User: The target is a bacterial SnoaL-like domain-containing protein: MSLNAFDRLALADLVHLYASAVDDRRFDDVVELFTETAELRLPDPPRSLEPVHRHHGRDGVRAAMAALAAVNRTEHAIVGEVYAARDDDSDYALGRITCIAHHWSVSGEQITDLVWHLRYDDEYLRTRAGWRIHGRALTINAIETRSVRRLRGRP

The starting binder is a nanobody: QVQLVESGGGMVQPGGSLRLSCAASGFTIKDDAMHWVRRAPGKGPEWVSTIAGEGDDTYYADSVKGRFTISRDNAKNTLYLQMNSLKPEDTALYYCAKNGEFGILYPLSLDYWGQGTQVTVSS

Folding the sequences together gives this model.
Amino acid sequence: MSLNAFDRLALADLVHLYASAVDDRRFDDVVELFTETAELRLPDPPRSLEPVHRHHGRDGVRAAMAALAAVNRTEHAIVGEVYAARDDDSDYALGRITCIAHHWSVSGEQITDLVWHLRYDDEYLRTRAGWRIHGRALTINAIETRSVRRLRGRP
Amino acid sequence: QVQLVESGGGMVQPGGSLRLSCAASGFTIKDDAMHWVRRAPGKGPEWVSTIAGEGDDTYYADSVKGRFTISRDNAKNTLYLQMNSLKPEDTALYYCAKNGEFGILYPLSLDYWGQGTQVTVSS
């Protein structure tokens, strides 16, 4: 079965809700976007740009979110979204998401942006409460560091 | 240049308390997020707690929430973990850590950590 238009919209909502909640530091909301047994696989830059570290379950997701406390502000720009059904399960979907993630840090007078050009390879499950992320593997394609003139403080 | 030295571990009975310390040198602790990570026997590293560099927000793993408190003393450039109501499953080698330039999404892959201090909880 192919994905219908409602499912594609719901998956897009899920992906954008992740970005919004992460950038707002609403980490309990981020955790709720995942299934209880979800797996988040993350790179280890600069040593590996491939998803080599596994975070299992909601505690694993929370641990990954806590690492963002190291920066002053983030912005996860979702710039590409491709969704597909699995052939054998209408309650299971895949996504390839292109994201440009900004990580802004202030150190004295210097403001820097650590930019990740990245891809999510996602697995989604339809639950009674709607679609949830069941797997997310993050691959970094490129890292840039930029100087920043001004940064708005956190709300 | 960056050095992190953990201390304060030891043996305690269930229900006991310990306070871990992490002396930092080569950077100013107030400017970075700081973390506690632990490795239990036969297990991989497990994130325990984080304190933010800005605003001093704190975050805890569900297994330690309400029992552990992360804090720092910027004048002494030292990070602390107050551990109360200790359980046998808290037995582990405890490390403090900071993020490097690129390691901002995963505390367990942190670029700088110490040699650890052993906590053993047994009756």
């Amino acid at each position: 079965m192919s994905l219908n238009a409602f499912d594609r919209l719901a998956l897009a909502d899920l992906v954008h809700l992740y970005a919004s909640a992460v950038d707002d530091r609403r980490f309990d909301d981020v955790v709720e976007l995942f299934t209880e047994t979800a797996e988040l696989r993350l790179p280890d830059p600069p040593r590996s740009l491939e998803p080599v570290h596994r975070h299992h379950g909601r505690d694993g997701v929370r641990a990954a979110m806590a690492a963002l406390a190291a920066v002053n502000r983030t912005e996860h720009a979702i710039v590409g979204e491709v969704y597909a059904a699995r052939d054998d399960d209408s309650d299971y979907a895949l996504g390839r998401i292109t994201c440009i993630a900004h990580h802004w840090s202030v150190s004295g007078e210097q403001i820097t942006d650590l930019v990740w050009h990245l891809r999510y390879d996602d697995e989604y499950l339809r639950t009674r409460a709607g679609w949830r992320i069941h797997g997310r593997a993050l691959t970094i394609n490129a890292i840039e560091t930029r100087s920043v003139r001004r940064l708005r403080g956190r709300p | 240049q960056v050095q992190l030295v953990e201390s304060g571990g030891g043996m305690v009975q269930p229900g006991g308390s310990l306070r871990l310390s992490c002396a930092a040198s080569g950077f100013t602790i107030k400017d970075d997020a700081m973390h506690w990570v632990r490795r239990a026997p036969g297990k991989g590293p497990e994130w325990v707690s984080t304190i933010a560099g800005e605003g001093d927000d704190t975050y805890y793993a569900d297994s330690v929430k309400g029992r552990f408190t992360i804090s720092r003393d910027n004048a002494k450039n030292t990070l602390y973990l107050q551990m109360n109501s200790l359980k046998p499953e808290d037995t582990a080698l405890y490390y403090c850590a900071k993020n490097g330039e690129f390691g901002i999404l995963y505390p367990l892959s942190l670029d700088y950590w110490g040699q650890g201090t052993q906590v053993t909880v047994s009756s």

Where does it sit?

Reply: Its framework and CDR2 lie against a helix carrying the target's Arg62, Ala63 and Ala66, while CDR3 reaches the target's Pro45, Pro46, Leu114 and Trp116. Numbering is sequential along each chain, not by an antibody scheme. Nothing here is measured; structures and binding effects are all predictions.

User: Say what A33V/S109E does to the interaction.

Reply: It is predicted to loosen it. The binder's Ala33, in CDR1, rests against target Ala69 and Ala70, while Ser109 in CDR3 has no lasting contact. Valine may crowd the helix, but the variant cannot be placed reliably, so neither mutation can be singled out. The start remains the reference, the best design so far.

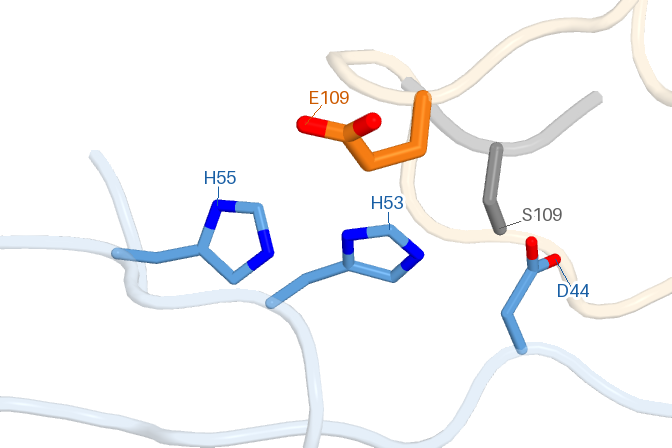
S109E is shown near target Asp44, His53 and His55, with the old side chain gray, the new one orange and target residues blue. Throughout, dashed lines are the polar contacts of just the one model drawn; only those that persist from model to model count as bonds in the text.

User: So if I introduce Y106T/D111K, does binding go down?

Reply: No, predicted binding holds steady. In CDR3, Tyr106 only grazes the target, whereas Thr106 hydrogen-bonds to target His55, which the binder's Leu108 now also touches. Position 111 stays unengaged. The added contacts bring no net gain, and the reference stands.

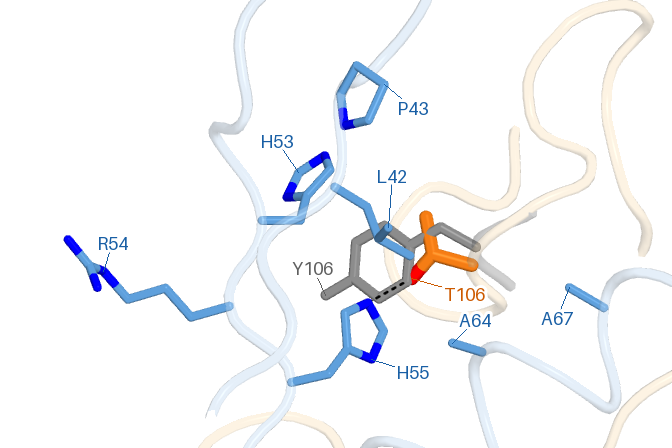
Y106T is shown with target Leu42, His55 and Ala67.

User: Does the N99Q/E101D variant bind less or more avidly than the reference?

Reply: Less avidly, by prediction. In CDR3, Asn99 lies against target Ala70 and Glu101 brushes target Leu114. Both mutations preserve chemistry and alter length, suggesting that reach matters, though there is no dependable pose to confirm it.

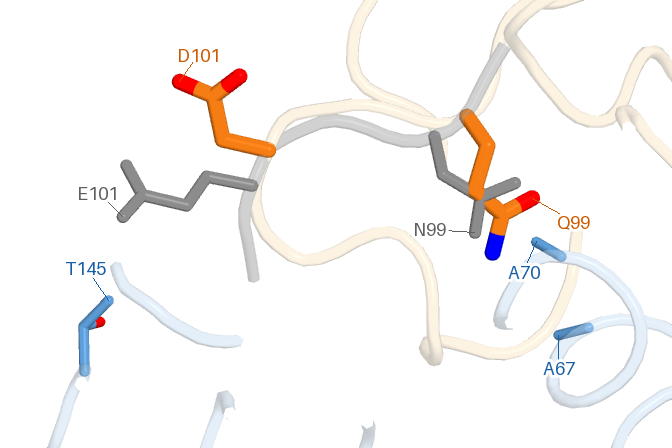
N99Q/E101D is shown with target Ala67, Ala70 and Thr145.

User: Is binding lost with Y59F/P107W?

Reply: No, it is predicted to be preserved. Phe59 in CDR2 keeps tyrosine's contacts with target Phe27 and Ala66 and adds Ala69, so the hydroxyl looks dispensable. Trp107 in CDR3 reaches target His55 and Ala63, where proline has no steady partner. Neither mutation is carried forward.

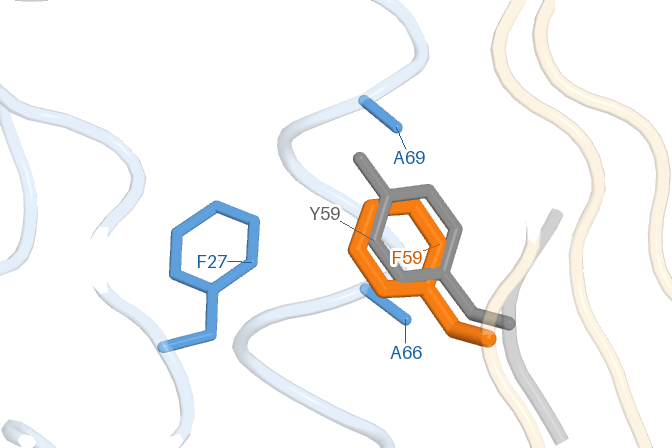
Y59F is shown with target Phe27, Ala66 and Ala69.

User: Does A33E/E101F outperform the reference at binding?

Reply: No, it is predicted to underperform badly, with no trustworthy pose. Replacing the binder's Ala33 with glutamate would put a larger, charged group against nonpolar target Ala69 and Ala70. That is a plausible cause, but the new ring at binder position 101 could also contribute.

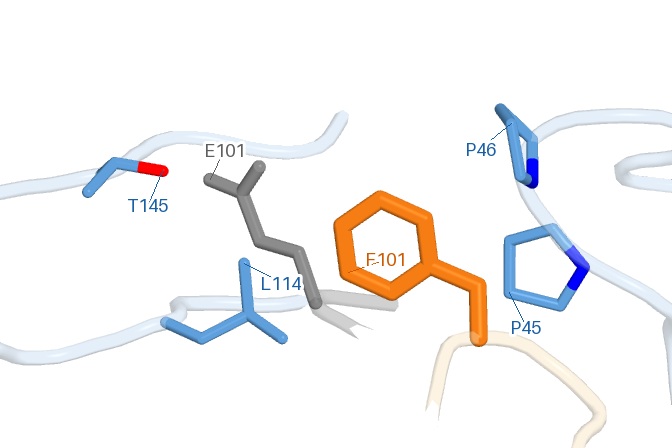
E101F, laid onto the reference pose, is shown with target Pro45, Pro46 and Leu114.

User: Say what F102Y/D111G does to the interaction.

Reply: Nothing notable; the modelled interaction holds. Like phenylalanine, Tyr102 in CDR3 lies on target Pro45, Pro46 and Leu114, and prolines make good partners for either ring. Position 111 remains unengaged. Elsewhere, binder Tyr106 settles against target Leu42 and binder Asn99 leaves target Ala70. The reference is unchanged.

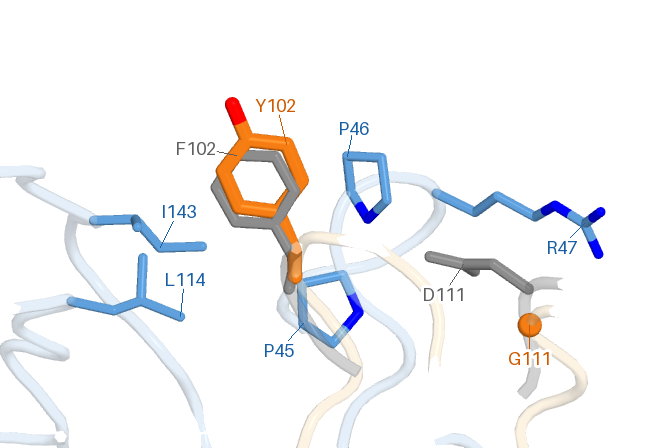
F102Y/D111G is shown with target Pro45, Pro46, Arg47 and Leu114.

User: If I introduce N99W/F102K/I104M, does binding go down?

Reply: Yes, predicted binding drops sharply. Three CDR3 contacts change at once: Asn99 on target Ala70, Phe102 on the target's prolines, and Ile104 on target His103 and Trp116. Lysine probably suits that nonpolar patch poorly, but without a reliable pose the loss cannot be apportioned.

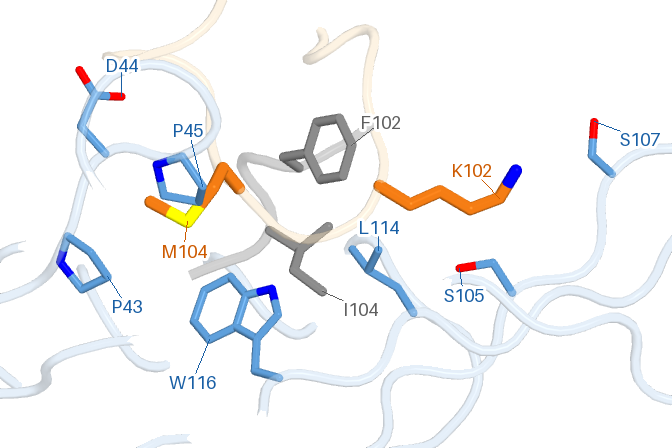
F102K/I104M is shown with target Pro45, Leu114 and Trp116.

User: Does F102Y/Y106I/S109E bind less or more avidly than the reference?

Reply: More avidly, in the prediction, and it becomes the reference. Binder Tyr102 keeps the ring's contacts, Ile106 nestles against target Ala63 and Ala67, and Glu109 meets target His53. Binder Leu105 also gains target Pro45. Isoleucine may fit the alanine-rich helix better than the loosely touching tyrosine, although this trial does not isolate it.

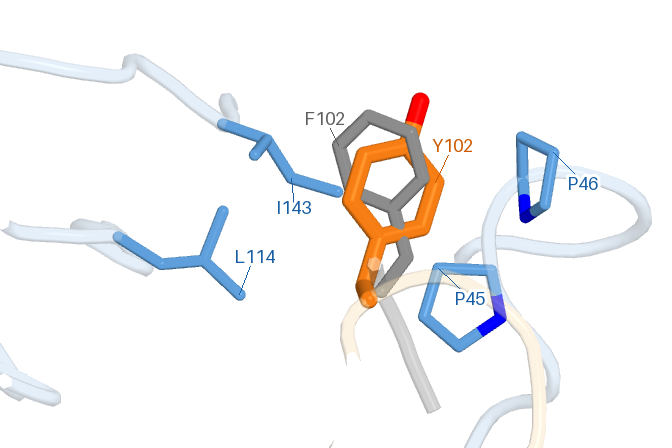
F102Y is shown with target Pro45, Pro46, Leu114 and Ile143.

User: Is binding lost with N99Q/I106Y?

Reply: Yes, computed binding declines steeply. In the reference, binder Asn99 hydrogen-bonds to the backbone of target Ala67, and the longer glutamine might overshoot. Restoring tyrosine also removes the isoleucine lying on that helix. The variant's placement is uncertain, so both explanations are inferences.

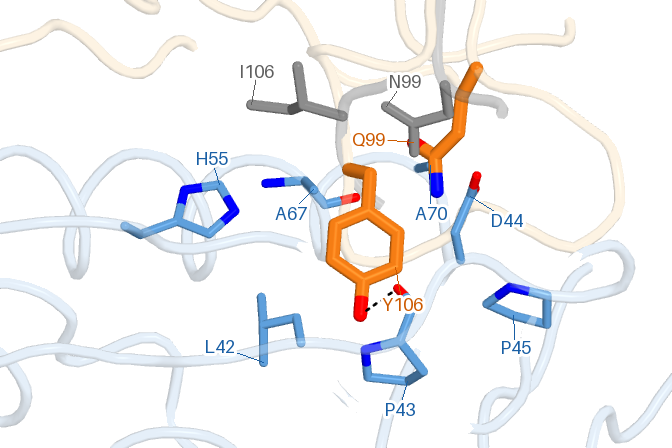
N99Q/I106Y is shown with target Leu42, His55, Ala67 and Ala70.

User: Does P107S/L110S outperform the reference?

Reply: Yes, it is predicted to outperform, and both mutations are kept. Neither CDR3 position has a steady target contact before or after, so the effect may come through loop shape. The binder's His35, Trp47 and Ala52 gain target Ala67, Asp59 and Ala69, respectively. Meanwhile binder Ala33 leaves the helix, and binder Glu54 loses its hydrogen bond to target Asn72.

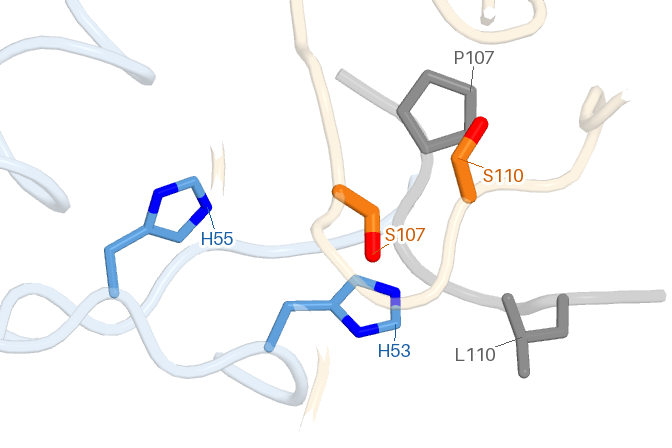
P107S/L110S is shown with target His53 and His55.

User: Say what G103F/E109S/D111G does to the interaction.

Reply: It loosens the modelled interaction. Binder Phe103 covers target Ala70, Val71, His103 and Leu114, much more than glycine reaches. However, the reference's Glu109 hydrogen-bonds to target His53 and its Asp111 forms a salt bridge with target Arg47, and both links disappear. Those losses may outweigh the packing, or the ring may displace the binder.

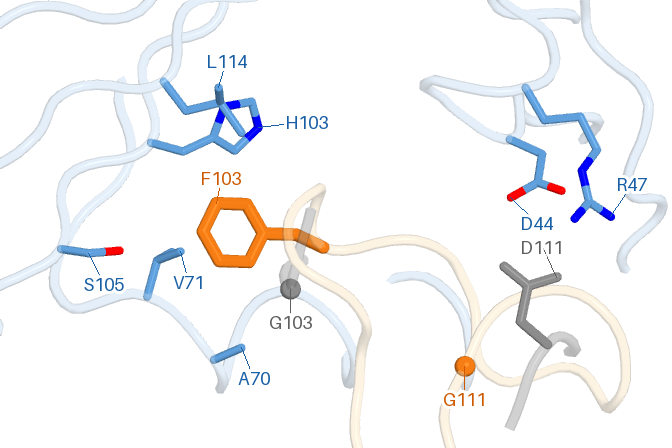
G103F/D111G is shown with target Arg47, Ala70, Val71, His103 and Leu114.

User: So if I introduce N99Q/Y102W, does binding go down?

Reply: Yes, it is expected to drop a long way. Binder Gln99 touches target Ala70 but lacks asparagine's hydrogen bond to the Ala67 backbone. Binder Trp102 keeps the prolines and gains a backbone hydrogen bond with target Trp116, but loses target Leu114. N99Q again accompanies a loss, which casts suspicion on it without isolating it.

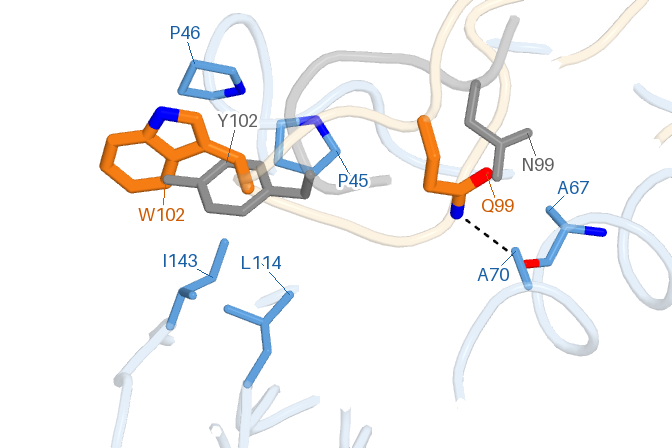
N99Q/Y102W is shown with target Pro45, Pro46, Ala67, Ala70 and Leu114.

User: Does T50S/D111Y bind less or more avidly than the reference?

Reply: Far less avidly, as computed. Thr50 in CDR2 sits against target Ala66, which serine, lacking the methyl group, only skims. Binder Tyr111 gives up the salt bridge to target Arg47 for a faint touch on Ala67. The binder's His35 and Ala52 also lose their helix contacts. Either mutation could be responsible.

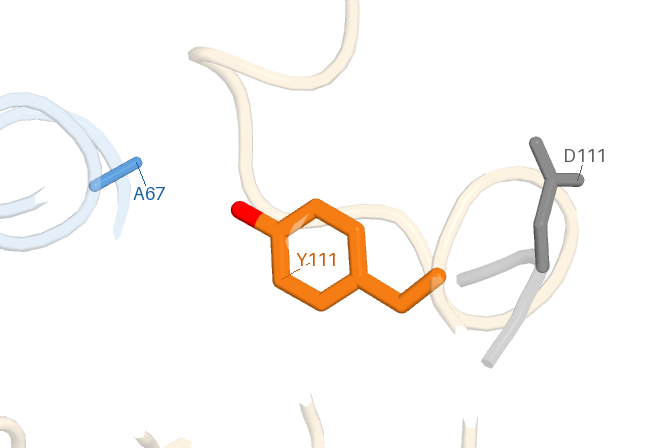
D111Y is shown with target Ala67, the old binder laid onto the new pose.

User: Is binding lost with E54Q/E101P?

Reply: No, a large gain is predicted, making this the reference. Gln54 in CDR2 just brushes target Asn72, and binder Pro101 touches target Pro46 as glutamate does. More changes nearby: binder Ile106 gains packing and a backbone hydrogen bond with target His53, while binder Glu109 stops packing there. Binder Ser107 now hydrogen-bonds to target Asp44. Proline may stiffen CDR3 in a useful shape, though removing two negative charges could also matter.

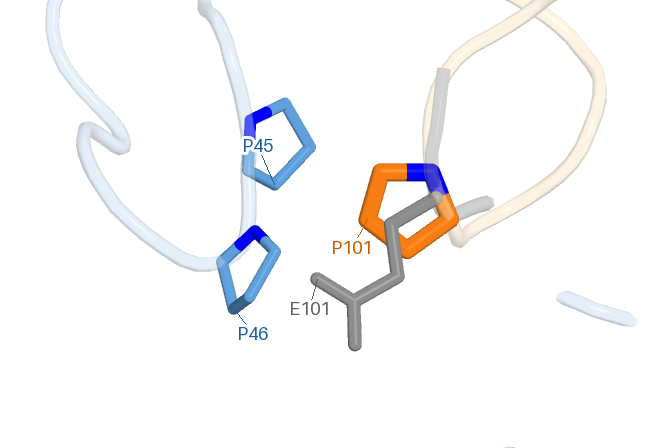
E101P is shown with target Pro45 and Pro46.

User: Does L105F/L108D outperform the reference?

Reply: No, it falls far short in predicted binding. Binder Leu105 fits against target Pro43, Pro45 and Trp116; phenylalanine keeps Trp116 but trades the prolines for Leu42 and Ala64. Binder Asp108 hydrogen-bonds to target His53, yet loses leucine's contact with target Val52 and its backbone hydrogen bond with Asp44. Together they seem to unsettle the loop, as binder Tyr102 also loses target Leu114.

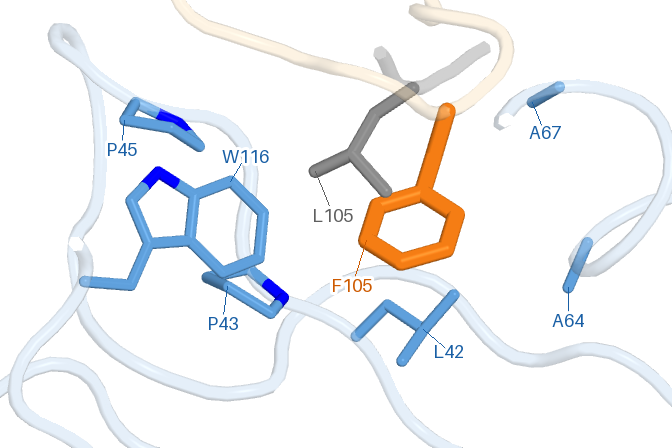
L105F is shown with target Leu42, Pro43, Pro45, Ala64 and Trp116.

User: Which design is best overall?

Reply: The one carrying E54Q/E101P/F102Y/Y106I/P107S/S109E/L110S, which has a confidently modelled interface and is predicted to bind far better than the start: QVQLVESGGGMVQPGGSLRLSCAASGFTIKDDAMHWVRRAPGKGPEWVSTIAGQGDDTYYADSVKGRFTISRDNAKNTLYLQMNSLKPEDTALYYCAKNGPYGILISLESDYWGQGTQVTVSS

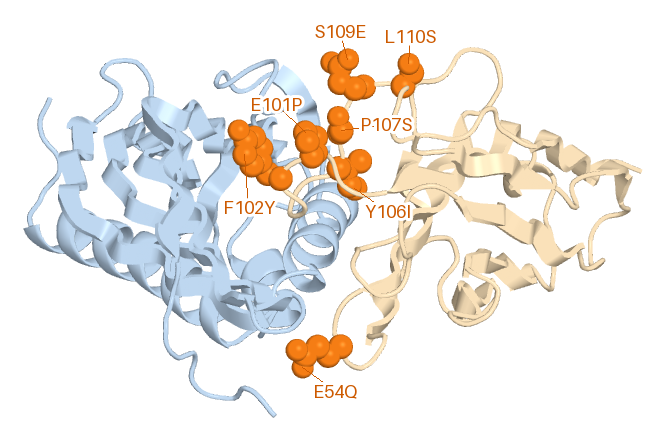
The final complex shows the target in pale blue, the binder in pale orange and the mutated side chains as orange spheres.

User: What does this target want from a binder?

Reply: The predictions favor a largely nonpolar CDR3 core: phenylalanine or tyrosine at 102 against target Pro45, Pro46 and Leu114, with aliphatic Ile104 and Leu105 around target Trp116. The binder's Ile106 and Leu108 add packing on target His53 and backbone hydrogen bonds.

Along the target's alanine-rich helix, they favor binder Trp47, Thr50, a ring at 59, and the short amide of Asn99 bonded to the backbone. Around the target's proline loop, binder Pro101 meets Pro46, Ser107 bonds to Asp44, and Glu109 pairs with Arg47, though each arrives alongside other mutations.

They disfavor variants that enlarge binder positions 33, 99, 103 or 105, put charge at 102 or 108, or remove an acidic partner of target Arg47, all judged from combined mutations. Extra contacts alone do not ensure better predicted binding.